Scientist: A lone arginine sits among acidic side chains on the surface of our target, a Haloarcula protein of the S-adenosylmethionine decarboxylase family.

The target sequence is: MRESEVRVCDVFGVPPAVLRERDGLMSRLTDACEDAGLTILDEVHHDFESGGEGFTSVLLLVESHLAVHTWPEEEYVALTLDTSWQRDLTAELVDEMLAEIPHDSVTVETVTRQPKR

The starting antibody Fv, numbered sequentially along each chain, is: VH: EVQLVESGGGLVQPGGSLRLSCAASGFSVNNRQIHWVRQAPGKGLEWVASIRSNTGTIYYADSVKGRFTISADTSKNTAYLQMNSLRAEDTAVYYCARKGKRGFLAYWGQGTLVTVSS VL: DIQMTQSPSSLSASVGDRVTITCRASQSIYNFLAWYQQKPGKAPKLLIYSASSLQSGVPSRFSGSRSGTDFTLTISSLQPEDFATYYCQQKFPVSGTFGQGTKVEIK

Here is the predicted structure of the unmutated complex.
């Protein structure tokens, strides 16, 4: 691995019901990771009981991770995919994840890590 | 090629127990969700249970919760459905299935018949 | 619990007919719906996923559409091999509830 990428996805116009159901959303996102050939090593979840009743979840993947933060009251979910893995597979994974989330629009930013200076 | 083969069905008395097996090939049961779906004679399909072995995530239908236990043995690449306290309404063909793209059940075994009768 | 109401329960049709089968969800399930075909003594076969996407290897005479909570499977020109029972299945949020099925019989 010489370069790695962080994909920062801001997903808007997501129905609050989708963003409150952690098990459903995370099941679909883990399916997308597995379909892309990633292995899930572990997962951590926290449900918020107040506010919009959103959640935070992190999937530990082989040499990578996916972080998910939902704000149902804002119809918004933040996805962060940090991978030291193949770039073309990372882009495909982002597309597969977005297909599992009903949304109006998305912004995807890519940050490249270069471990040498 | 992906294959799923169920076994372990048979005739059992009400209140009895039976363990179904789903032998998988062409993929690792540790890396995919395995589902059980049943179909009573002349009736529709009913989802029963699912397992994702690598995270230990398990779900059951309300109709079987507390009576059925889904498990997997990754060294044998096999999933199991332990059925306890069986009732006549549990009589069905039991299919094991694996999710394909978008999480819908694209791969199915041929089923194994469980008959619960006095 | 999300209820899936499938209609009709059965229908009779001739080869070449256009056939339409409907599933209604008791609440919004967005596009999280699939259609399956099942022939007697066989396991179900996935036809349509995500409401309208055609599964690989499935003939293009099959199509799916969504209008709100109403989902439609259409067979544009019925073939002899299409006489079967059809099921819808939802997966929102987690449970995989099936419709009760629609049997398509030869007229």

Colleague: That arginine is the target's R28, on a helix with D31, E34 and D35. Every structure and binding outcome here is a computer prediction, not a measurement.

Scientist: Does binding survive heavy-chain R32T+R52T intact?

Colleague: No, predicted binding weakens sharply. R32 hydrogen-bonds to the backbone of the target's E34, while R52 rests against T30 and forms salt bridges with D31 and E34. With the threonines, no reliable pose emerges. They probably lack the reach and charge this helix calls for.

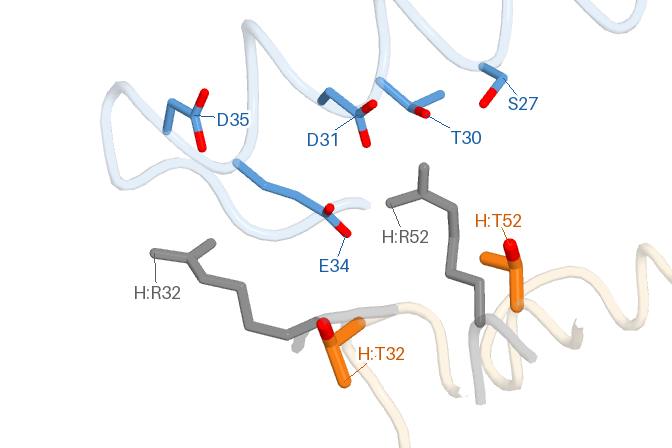
Heavy-chain R32T+R52T near the target's T30, D31 and E34, with old side chains gray, new ones orange and target residues blue. In every panel, a dashed line is a polar contact in that particular model; the discussion ignores those that don't recur across predictions.

Scientist: In which direction does heavy-chain Y59L+G103A push binding?

Colleague: Downward, in the model. Y59 lies against the target's D23, a contact leucine fails to keep. Alanine at 103, like glycine, only grazes the target.

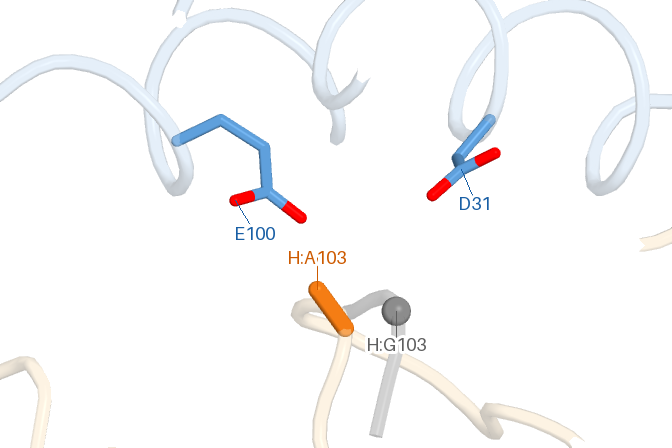
Heavy-chain G103A beside the target's D31 and E100.

Scientist: With heavy-chain N31K+R102V, would the binder hold on more firmly?

Colleague: No, far less firmly, by prediction. N31 only brushes the target's E34 and T39, but R102 forms salt bridges with E96 and E100, which valine cannot do. The variant's placement becomes uncertain.

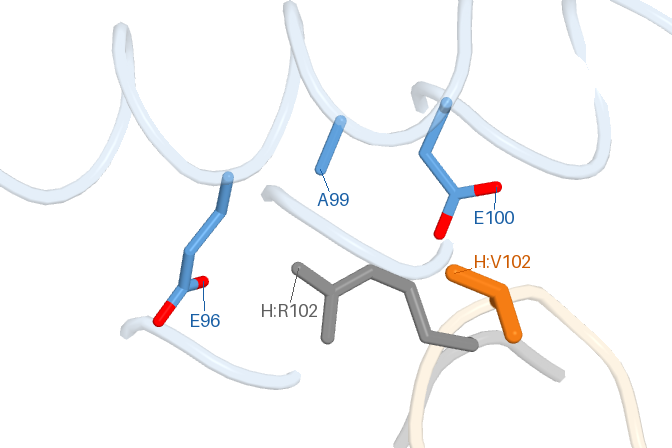
Heavy-chain R102V with the target's E96, A99 and E100.

Scientist: Would heavy-chain R102G alone hurt the grip?

Colleague: Yes, it is expected to weaken binding greatly, again leaving no dependable pose. The starting design seems to rely on that arginine's pairing with the target's glutamates.

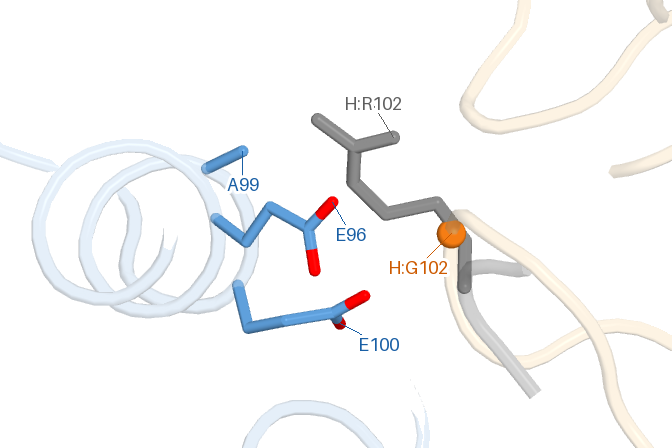
Heavy-chain R102G with the target's E96, A99 and E100.

Scientist: Which way does affinity move with heavy-chain N54D + light-chain Y30F?

Colleague: Steeply downward, as computed, with no trustworthy pose. N54 skims the target's E34 and I40, so aspartate may be repelled there. Y30 covers the target's P15, V18 and P102, and phenylalanine keeps the ring without the hydroxyl. Either edit could be responsible.

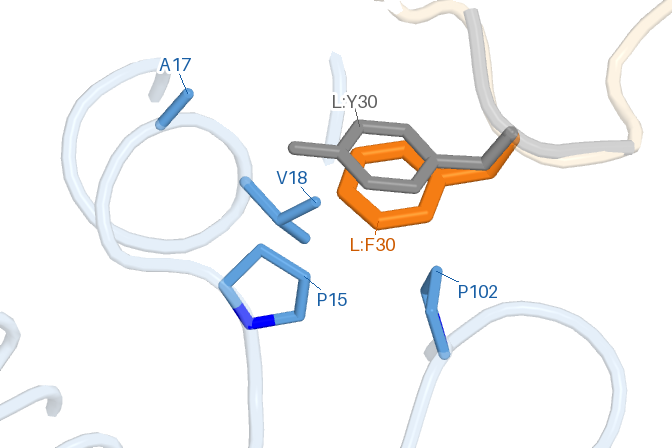
Light-chain Y30F, laid onto the earlier pose, near the target's P15, V18 and P102.

Scientist: Does binding survive heavy-chain Y59V intact?

Colleague: No, modelled binding weakens. Contact with the target's D23 goes, and light-chain F92 slips off the target's A17. Valine, like leucine, apparently cannot match tyrosine's reach. The starting design remains the running best.

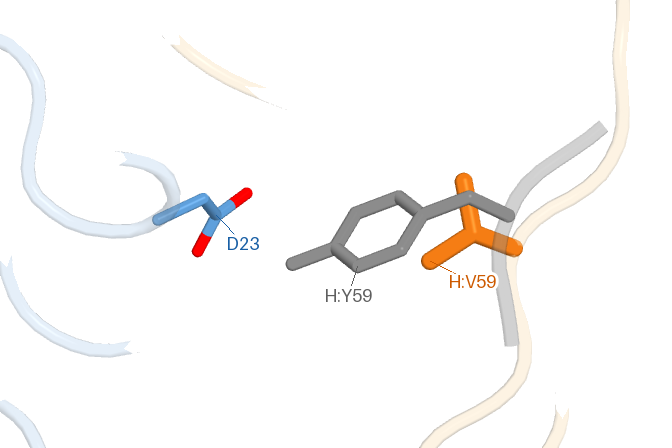
Heavy-chain Y59V beside the target's D23.

Scientist: Where does heavy-chain Q33W + light-chain P93S push binding?

Colleague: Upward, the model predicts, making this the running best. Tryptophan settles against the target's S27, which glutamine hardly reaches. Serine eases off the target's E21, while light-chain F92 gains contact there and a backbone hydrogen bond to R28. Heavy-chain R52 loses its bridge to D31. The credit cannot be divided between the edits.

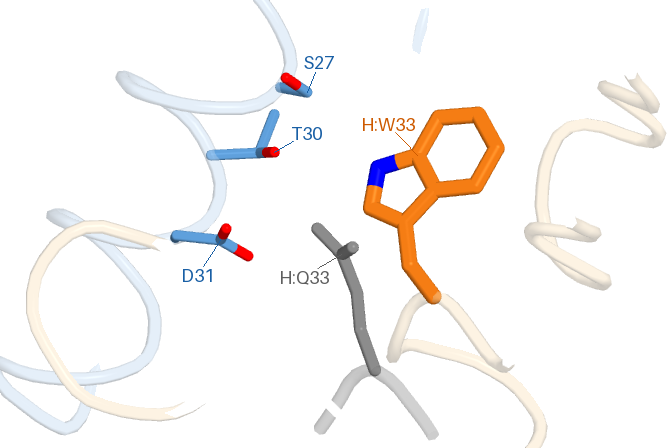
Heavy-chain Q33W with the target's S27, T30 and D31.

Scientist: Would heavy-chain N31I + light-chain F32Q make it hold more firmly?

Colleague: No, the predicted hold is much weaker and the pose unresolved. N31 makes only glancing contacts, whereas F32 lies against the target's R28, E100 and P102. Losing that aromatic face is a plausible cause, though isoleucine may contribute.

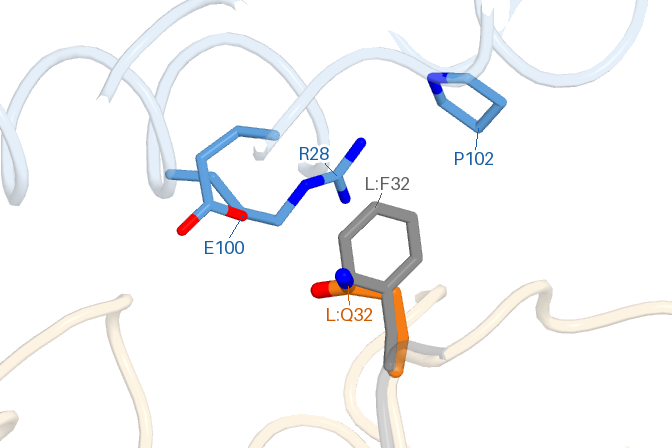
Light-chain F32Q, laid onto the earlier pose, near the target's R28, E100 and P102.

Scientist: Would light-chain V94T hurt the grip?

Colleague: Yes, severely, according to the prediction. Valine sits against the target's D23, and with threonine no convincing pose appears. Swapping a methyl for a hydroxyl may be costly in a snug spot, but the contacts don't explain so large a drop.

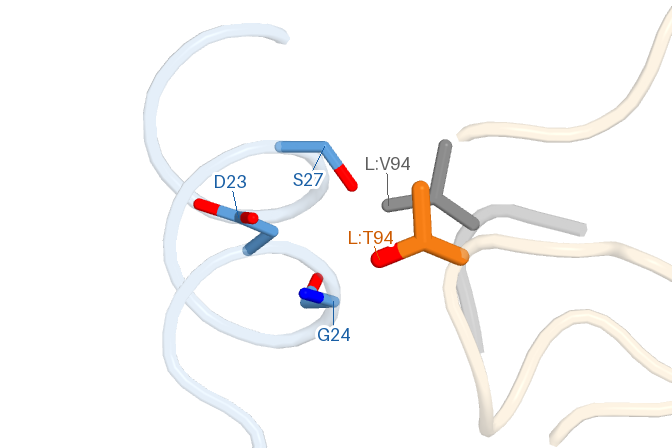
Light-chain V94T, laid onto the earlier pose, near the target's D23, G24 and S27.

Scientist: Which way does affinity move with heavy-chain W33K?

Colleague: Upward, as modelled, so this becomes the running best. Where tryptophan simply leans on the target's S27, lysine hydrogen-bonds to it and forms a salt bridge with D31. Heavy-chain R52 regains D31 and K99 engages E34, although R32 loses a bridge to D35. A flexible, positive side chain seems to suit this acidic helix better than bulk.

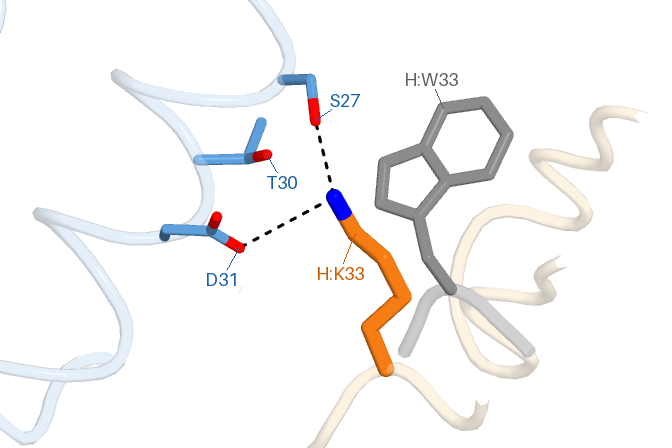
Heavy-chain W33K with the target's S27, T30 and D31.

Scientist: Does binding survive heavy-chain G100F+G103A intact?

Colleague: Yes, predicted binding is about the same. Both glycines graze the target's D35, and neither replacement makes lasting contact. Heavy-chain K101 gains contact with D35, while K99 lets go of E34 and R102 loses a backbone hydrogen bond to D35. Neither edit is kept.

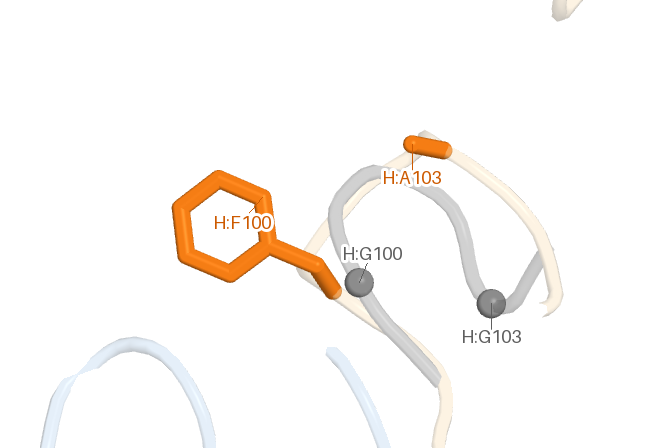
Heavy-chain G100F+G103A, with the old binder laid onto the new pose and no target residue close enough to draw.

Scientist: In which direction does heavy-chain K99R + light-chain F32H push binding?

Colleague: Nowhere; the prediction stays about level. Arginine keeps lysine's bridges to the target's E34 and D35, and adds a bridge and a hydrogen bond to D31. Histidine hydrogen-bonds to the target's R28 but gives up P102, and heavy-chain R102 loses its bond to D35. Gains and losses may cancel, and the running best stands.

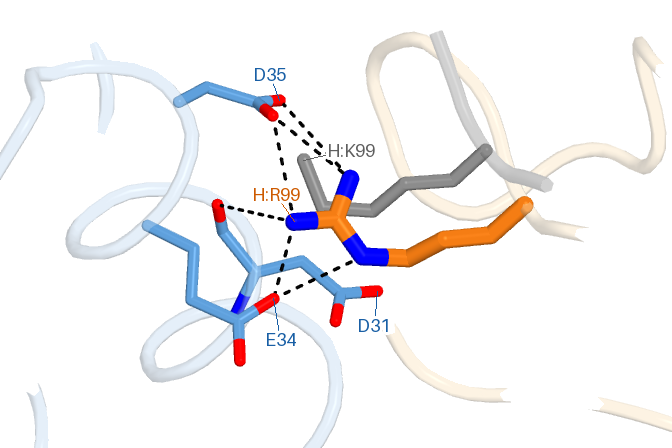
Heavy-chain K99R with the target's D31, E34 and D35.

Scientist: With heavy-chain K99R + light-chain Y30R, would it hold more firmly?

Colleague: No, less firmly, in the model. R99 makes the same contacts as in the previous variant, but R30 keeps only the target's P102, losing P15 and V18. That suggests this nonpolar patch prefers tyrosine's ring to a charge.

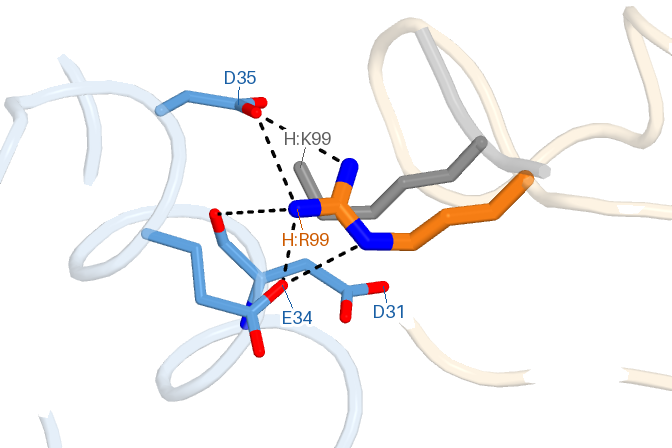
Heavy-chain K99R facing the target's D31, E34 and D35.

Scientist: Would heavy-chain R102G+L105F hurt the grip?

Colleague: No, it is predicted to improve it, giving a new running best. Glycine gives up the bridge to the target's E100 and the backbone bond to D35, and neither side chain at 105 makes steady contact. Heavy-chain K33 gains a backbone hydrogen bond to E34, K99 trades E34 for D31, and R52 releases D31. R102G alone is very damaging in the starting design, so perhaps K33 now supplies the anchoring, or F105 reshapes the loop.

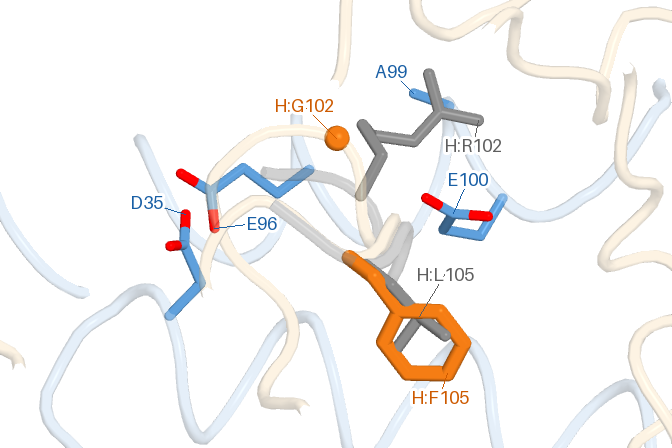
Heavy-chain R102G+L105F with the target's D35, E96 and E100.

Scientist: Which design is best overall?

Colleague: That one, carrying heavy-chain Q33K+R102G+L105F and light-chain P93S. It has a confidently modelled interface and far better predicted binding than the start.

Its sequence is: VH: EVQLVESGGGLVQPGGSLRLSCAASGFSVNNRKIHWVRQAPGKGLEWVASIRSNTGTIYYADSVKGRFTISADTSKNTAYLQMNSLRAEDTAVYYCARKGKGGFFAYWGQGTLVTVSS VL: DIQMTQSPSSLSASVGDRVTITCRASQSIYNFLAWYQQKPGKAPKLLIYSASSLQSGVPSRFSGSRSGTDFTLTISSLQPEDFATYYCQQKFSVSGTFGQGTKVEIK

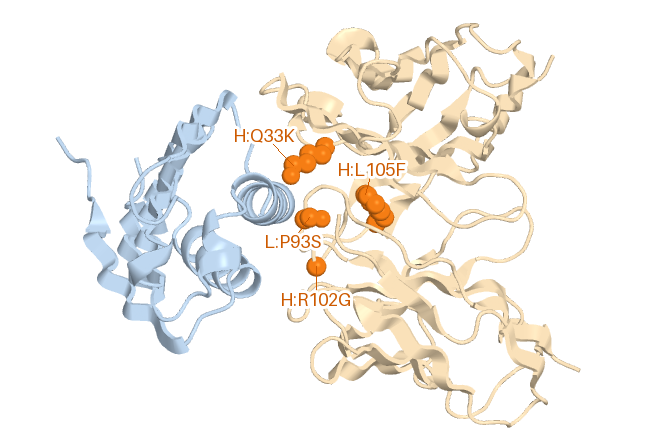
The final complex, with the target pale blue, the binder pale orange and side chains differing from the start as orange spheres.

Scientist: What does this target want from a binder?

Colleague: The predictions favor long, positive side chains at heavy-chain 32, 33, 52 and 99, facing the target's D31, E34, D35 and E43. Lysine at 33 is the clearest single gain. Polar heavy-chain N31, N54, T55 and T57 add hydrogen bonds along the target's T39 to E43.

They also favor rings at light-chain 30, 32 and 92 over the target's P15, V18, R28 and P102, with light-chain K91 pairing with E100. Against the target's D23, they prefer heavy-chain Y59 and light-chain V94.

They discourage aliphatic replacements at heavy-chain 59, threonine at light-chain 94 and shortening heavy-chain R32 and R52 together. Heavy-chain R102 appears dispensable only alongside other changes, so its removal needs judging in each design.